The target is heme-binding protein 1 from Xenopus laevis.

Target sequence: MFGMIKNSLLGGVENNEGKLVSKGEKDGVAFEEREYEGGKFISTEVSGKPFDEASKEGVLRLLKYVGGSNNKSAGMGMTSPVIINSYPSENDTLQPNVKVLLRIPSQYQADPPVPTDNTIQIEDRESVTLYSTQFGGYAKEADYVSHAAKLRSCLGPDISYHSDYYMCCGYDPPMKPYGRRNEVWFIKNN

Starting minibinder sequence: ETEIEKEAKKFAKELLRLAKKYPEEYDPPGFSDDIDVDNDEDIENSEDFQYFYLYNKIYLKQLLNQ

Backbone model:
């Protein structure tokens, strides 16, 4: 039952990982440069909680929107990845505030349903270049911090990217315990 | 209540029980350990249940609309 449902539930999700520009590897850590197309996203900000709890609350809000909490009562479906803007803090931690984003499905990009939840915004975001590294498992705060550090080491001091935040990306729903894909994204400056 | 909703609820309860029983394998982030997984009312009133339920419902609908 669990394995059959898990496999059935994973098909058909619109994946927006970006277009590969280049690959690299340093000290056993693989990374990619990708071009990510701009478009419309829903986003919500959650604060006053540790990263893992704040992220879960933000995702829950966005799930309600795609599930029908919008002015058209439209069930829209998920896109992938779920994107979490995270903000580094002292001592290899993340600040207790996040912005969770989900790309609006391509079908709705031209005229997306309006959220009924006033904590949700529709954002029109520009195309960006990003640097990514991938890892498996259920990703928690410490995992993102660890892989962000690996990515910083790989890119070195000569590559310019935003250092005041980075994106934590999850591709898989919680019911998929194996073969999970998580990424850290650094956004290139200019 | 639709058949998709019944299945989504059933699967959400099973995921919560598995996460409690096998935390090394099913350890989704932000998951609370204080839910009584043997009490259906406590399960269905939890934020963790609503999280799993909505994920399951959306993914089931997405699959069937193809």

All structures and binding outcomes here are computed predictions, not measurements.

## Variant 1

Problem: Rate Y26T/D27G/Y59L against the starting design, the first reference: helps, hurts, or neutral?

Solution: It hurts predicted binding. The binder's Asp27 loses its salt bridge to target Lys140 on becoming glycine, and Thr26 trades packing on target Pro177 for a backbone hydrogen bond to Tyr138. The shorter Leu59 meets target Met175 but misses Val13. Any of the three replacements could be responsible.

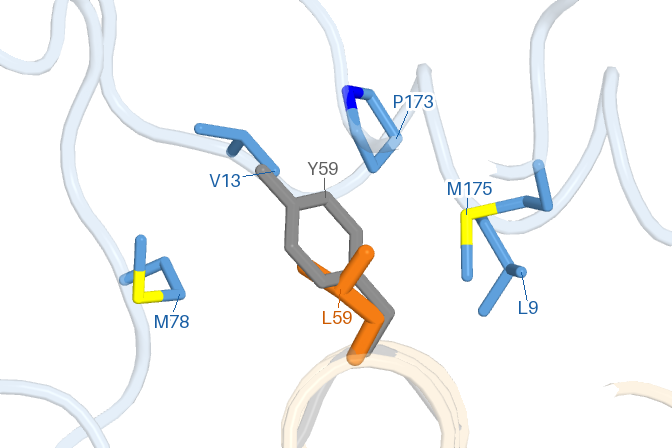
Y59L, with the old side chain gray, the new one orange, and target Leu9, Val13, Met78, Pro173 and Met175 blue. Only one of the repeated predictions is pictured each time, with dashes for its possible hydrogen bonds; the text goes by what most predictions agree on, which may be fewer bonds.

## Variant 2

Problem: With P28G/I58Q/Q62E, would the binder hold the target more firmly?

Solution: No, less firmly, and in a different predicted pose. In the reference, binder Ile58 rests against target Leu63, Val66 and Gly77, while binder Gln62 hydrogen-bonds to the backbone of target Gly12 and Met78. Gln58 and Glu62 lie elsewhere, and Gly28 exchanges packing on target Tyr138 for a backbone hydrogen bond with Pro177. Added polarity and a looser loop may both unsettle the original fit.

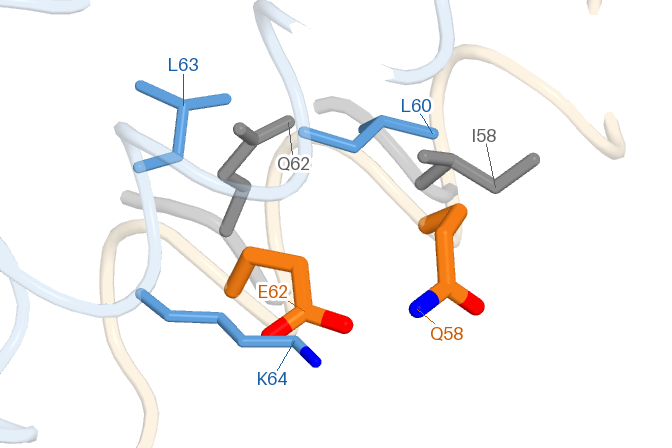
I58Q/Q62E near target Leu60, Leu63 and Lys64, with the old binder laid onto the new pose.

## Variant 3

Problem: How does E47W/L60I look for binding?

Solution: Poor; predicted binding deteriorates. Binder Glu47 touches target Leu60, whereas tryptophan spreads over Lys56 and Glu57 too. Binder position 60 goes from grazing target Leu9 to packing against Ile5. These added contacts do not explain the decline.

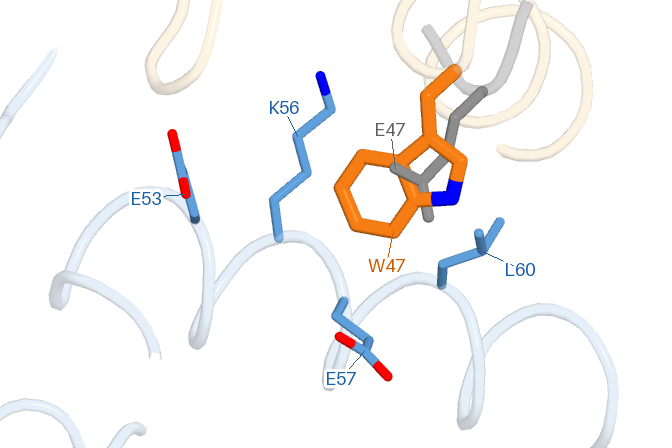
E47W beside target Glu53, Lys56, Glu57 and Leu60.

## Variant 4

Problem: Rate L18M/D27R/Q50H/F52W: helps, hurts, or neutral?

Solution: It hurts, by prediction. Binder Arg27 puts a positive charge where aspartate paired with target Lys140, and His50 loses glutamine's faint contact with target Leu60 and Lys64. The bulkier Trp52 still meets target Pro174, and binder position 18 has no lasting contact either way. The cause is not isolated.

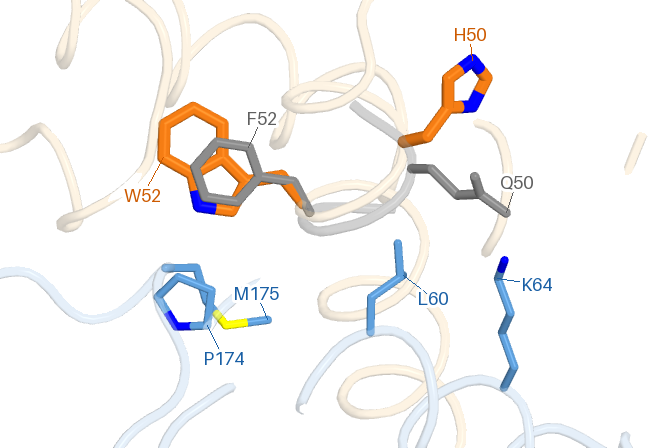
Q50H/F52W with target Leu60, Lys64, Pro174 and Met175.

## Variant 5

Problem: Would L15M/G30R/E47L give the binder a firmer hold?

Solution: Yes, a firmer hold is predicted, and this becomes the reference. Binder Met15 reaches target Pro174 as well as Met175, which leucine already touched; its flexible, nonpolar chain may follow this patch more closely. Arg30 keeps the backbone hydrogen bond to target Lys56, while Leu47 largely withdraws from target Leu60. Binder Gln50 also gains a hydrogen bond to target Lys64, and no single replacement can take the credit.

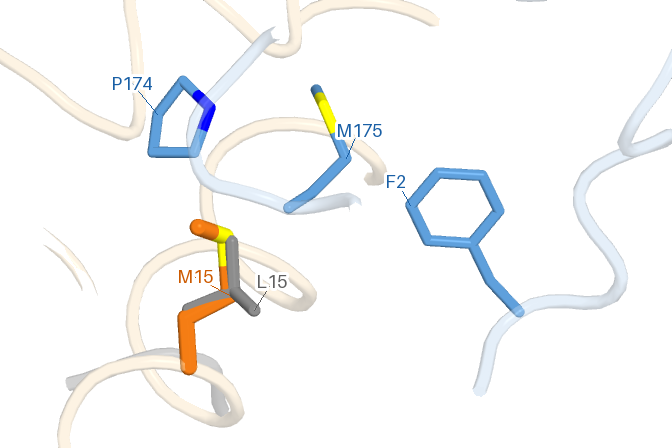
L15M near target Phe2, Pro174 and Met175.

## Variant 6

Problem: How does E7F/F11K/D27K/Y55F look for binding?

Solution: Unremarkable, with predicted binding about unchanged, so the reference stays. Binder positions 7 and 11 lose touch with the target, and Lys27 gives up the salt bridge to target Lys140. Phe55 loses target Met78 but keeps Val59, Leu63, Pro173 and Pro174. Neither the tyrosine hydroxyl nor that salt bridge appears essential here.

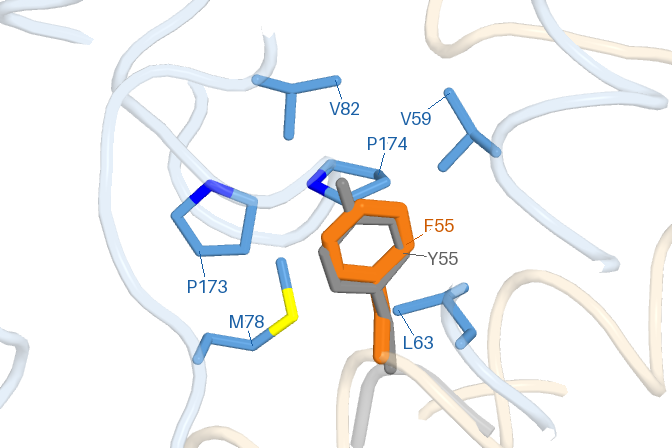
Y55F among target Val59, Leu63, Met78, Val82, Pro173 and Pro174.

## Variant 7

Problem: Rate Q50E/L63K: helps, hurts, or neutral?

Solution: It helps predicted binding slightly, and both replacements carry forward. Binder Glu50 turns a hydrogen bond with target Lys64 into a salt bridge and also leans on Leu60. Binder Lys63 touches target Ser8, as leucine did. The new charge pair is a plausible, unproven source of the small gain.

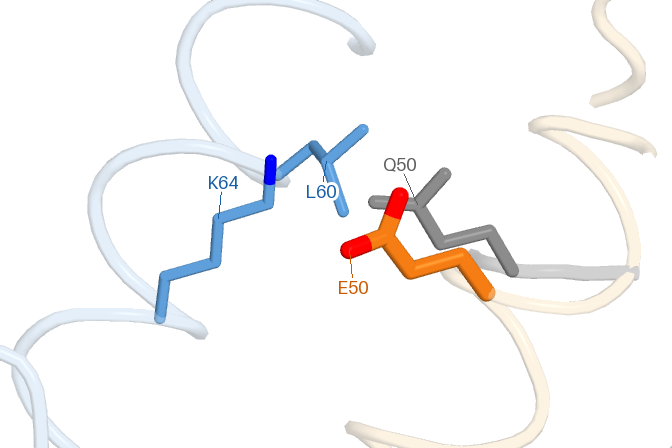
Q50E beside target Leu60 and Lys64.

## Variant 8

Problem: With M15E/D27I/E50Y, would the binder hold on more firmly?

Solution: No, far less firmly in the prediction, which cannot place the binder reliably. The new contacts are therefore unknown. The replacements remove the acidic partners of target Lys140 and Lys64 and put a charge where binder Met15 met the target's nonpolar Pro174 and Met175, perhaps too much disruption at once.

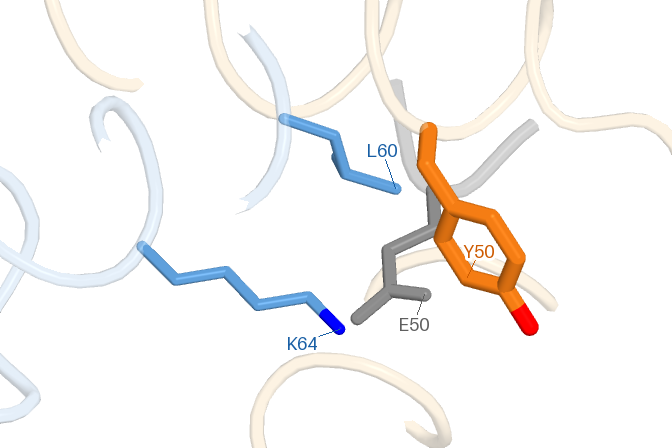
E50Y with target Leu60 and Lys64.

## Variant 9

Problem: How does M15V/D27R look for binding?

Solution: Poor; modelled binding weakens. Binder Val15 touches target Phe2 instead of Pro174 and Met175, and Arg27 forfeits the salt bridge to target Lys140. Since variant 6 tolerates a positive charge at binder position 27, valine's short reach is a reasonable suspect, though it is not tested alone.

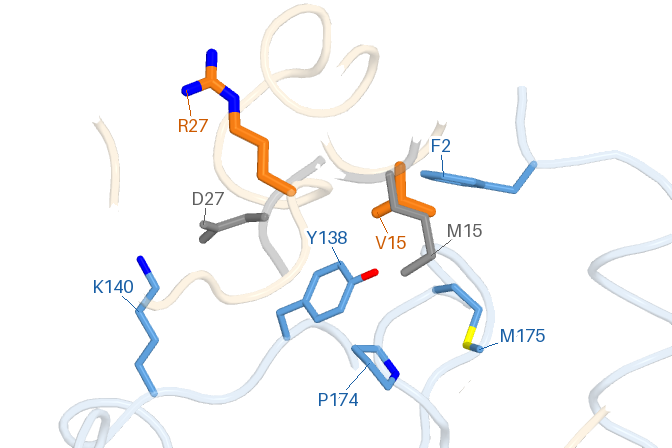
M15V/D27R with target Phe2, Tyr138, Lys140, Pro174 and Met175.

## Variant 10

Problem: Rate F31Y/Y51V: helps, hurts, or neutral?

Solution: It hurts computed binding. Binder Tyr51 lies across Lys56, Val59, Leu60 and Leu63 of a target helix, whereas valine reaches only Lys56 and Leu60. In the binder's loop, Tyr31 loses phenylalanine's contacts with target Lys56 and Glu57. Thinner coverage of this helix probably accounts for the loss.

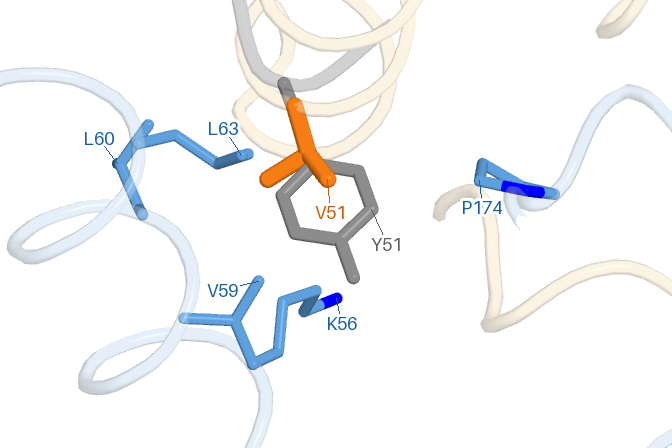
Y51V against target Lys56, Val59, Leu60, Leu63 and Pro174.

## Variant 11

Problem: Would the binder grip more firmly with L47E/F52L/Y55S?

Solution: No, it is expected to grip far less firmly. Binder Tyr55 spans target Val59, Leu63, Met78, Pro173 and Pro174, of which the small, polar serine retains only Pro174. Leu52 still touches that proline, and Glu47 finds no stable partner. In this setting, losing the ring may leave a hydrophobic patch poorly covered.

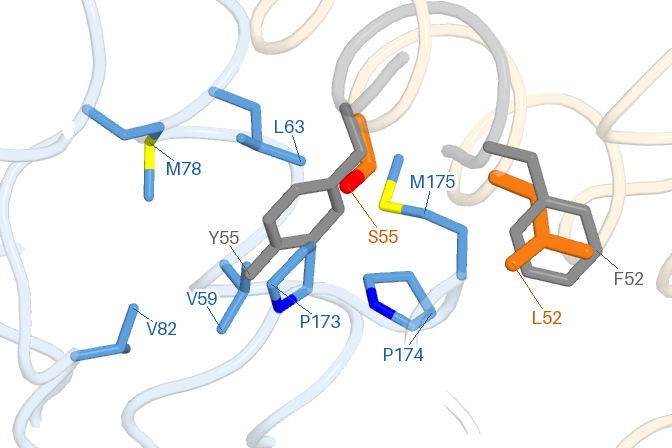
F52L/Y55S with target Val59, Leu63, Met78, Pro173, Pro174 and Met175.

## Variant 12

Problem: How does D27K/E50Q/Y55W/K63L look for binding?

Solution: Very poor; predicted binding falls sharply, and the pose shifts. Binder Trp55 keeps tyrosine's partners and adds target Met175, while binder Leu63 adds target Met4. The salt bridges to target Lys140 and Lys64 both disappear. Their joint loss, or the larger ring displacing the binder, could outweigh the extra packing.

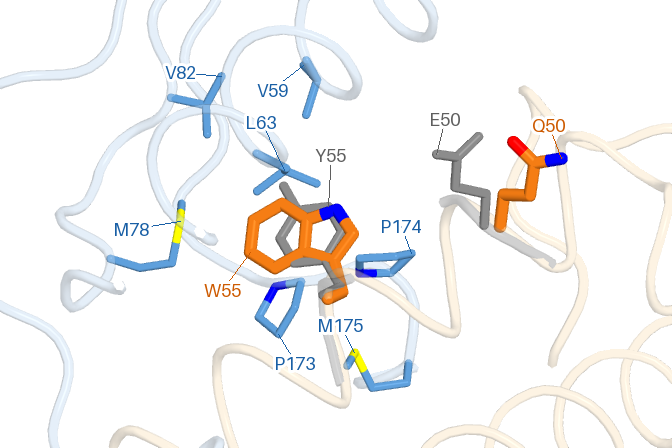
E50Q/Y55W with target Val59, Leu63, Met78, Pro173, Pro174 and Met175.

## Variant 13

Problem: Rate M15R/R30G/L47E/N56Y: helps, hurts, or neutral?

Solution: It helps predicted binding, and all four replacements enter the reference. Binder Arg15 gives up target Pro174 but still lies along Met175, and it hydrogen-bonds to that residue's backbone and to Tyr138. A long chain with a hydrogen-donating tip seems suited to this mixed surface.

Binder Glu47 forms a salt bridge with target Lys56, and Gly30 preserves the backbone hydrogen bond to the same lysine. Tyr56 adds target Ile5 to asparagine's contact with Met175. The gain belongs to the whole set, and it comes although binder Asp27 loses its salt bridge.

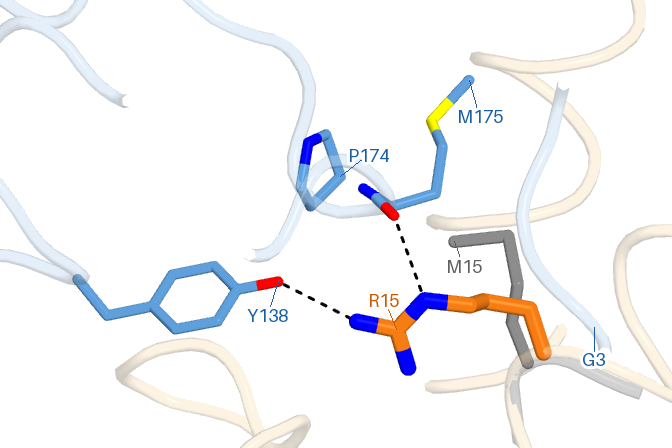
M15R near target Gly3, Tyr138, Pro174 and Met175.

## Variant 14

Problem: With F11K/E50Q, would the binder hold the target more firmly?

Solution: No, about as firmly as before by prediction, and the reference stands. Binder Lys11 loses phenylalanine's contact with target Leu9, while Gln50 drops the salt bridge to target Lys64 and only brushes Leu60. Both positions seem to contribute little here.

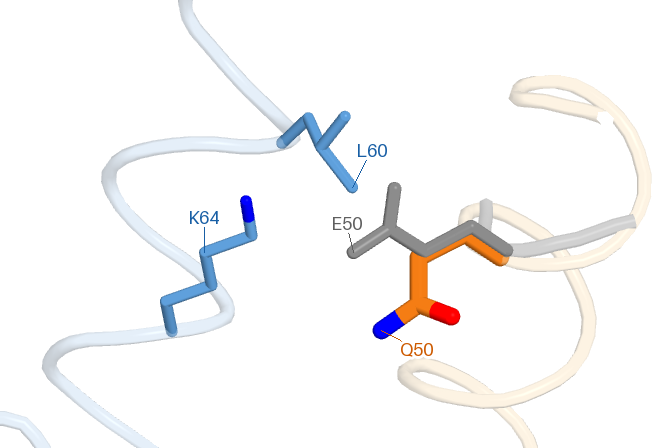
E50Q beside target Leu60 and Lys64.

## Variant 15

Problem: How does F52L/Y55S look for binding?

Solution: Mildly promising: predicted binding improves slightly, making this the reference. Binder Leu52 keeps phenylalanine's contacts with target Pro174 and Met175. Ser55 touches the same pair but surrenders the rest of tyrosine's contacts, while binder Tyr51 picks up target Leu63.

Variant 11 has the same residues at binder positions 47, 52 and 55 yet fares very badly, so the difference lies in M15R/R30G/N56Y. Binder Arg15 and Tyr56 may secure the region around target Met175 well enough to make the ring dispensable. The contacts do not clearly explain the small gain itself.

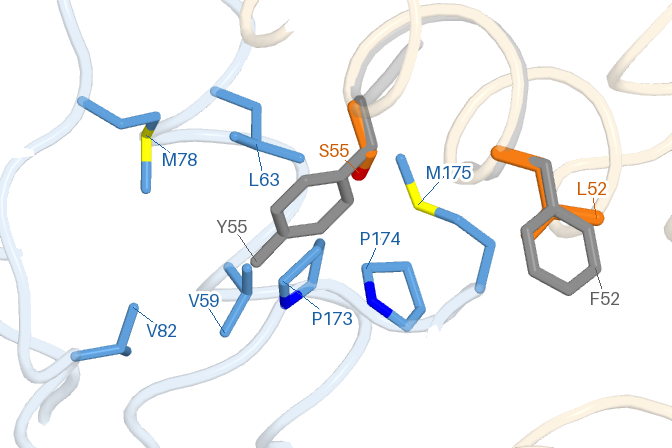
F52L/Y55S among target Val59, Leu63, Met78, Pro173, Pro174 and Met175.

## Variant 16

Problem: Rate E50Q/K63L: helps, hurts, or neutral?

Solution: Neutral for predicted binding, so neither replacement is kept. Binder Gln50 touches target Lys64 without a salt bridge, and binder Leu63 keeps target Leu9 but loses Ser8. This undoes variant 7 at no clear cost, suggesting that its small benefit depends on the surrounding residues.

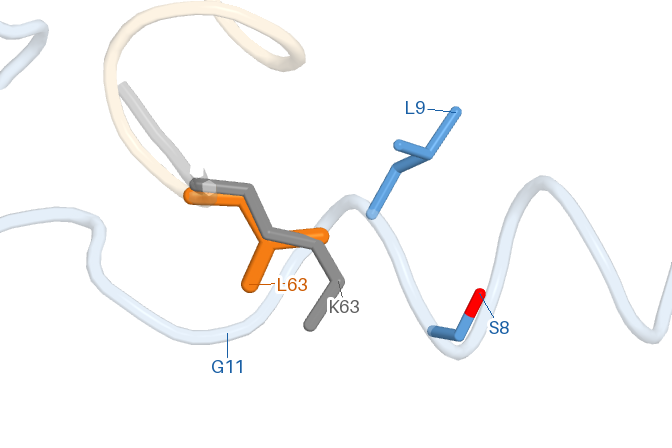
K63L near target Ser8, Leu9 and Gly11.

## What the target wants

The best design overall is variant 15, predicted to bind far better than the start, with a confidently modelled interface. Its net replacements are L15R/Q50E/F52L/Y55S/N56Y/L63K.

Final sequence: ETEIEKEAKKFAKERLRLAKKYPEEYDPPGFSDDIDVDNDEDIENSEDFEYLYLSYKIYLKQKLNQ

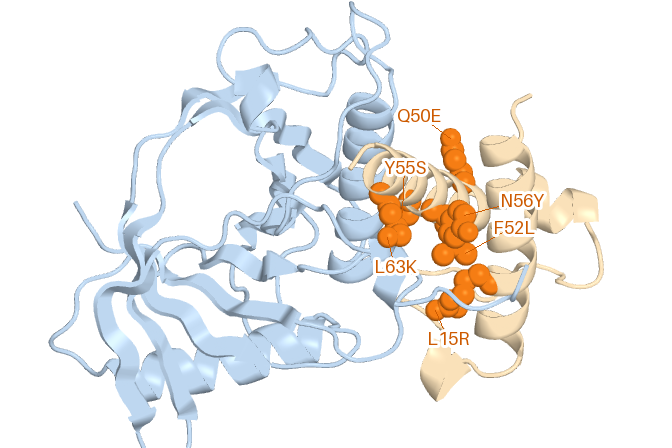
The final complex, with the target pale blue, the binder pale orange and side chains that differ from the start as orange spheres.

The predictions favor a binder whose third helix covers the target's nonpolar surface. That means an aromatic Tyr51 and a hydrophobic Ile58 against the target helix around Leu63, Leu52 on target Pro174 and Met175, Tyr56 on target Leu9 and Met175, and Tyr59 across target Val13, Met78 and Pro173.

Around this core they favor polar anchors: a long Arg15 bonding to target Tyr138 and the Met175 backbone, a neutral Gln62 bonding to the backbone of target Gly12 and Met78, and acidic Glu47 and Asp48 facing target Lys56. The salt bridges from binder positions 27 and 50 each appear dispensable, although both variants that replace the two acids together fare far worse.

The predictions disfavor combinations that shrink binder position 51 or 59, put valine or glutamate at 15, or bring polarity to 58 and charge to 62. At binder position 55, phenylalanine is tolerated, tryptophan accompanies a large loss, and serine is favored only in the design that also carries Arg15, Gly30 and Tyr56. Because every variant changes several residues, these preferences remain inferences.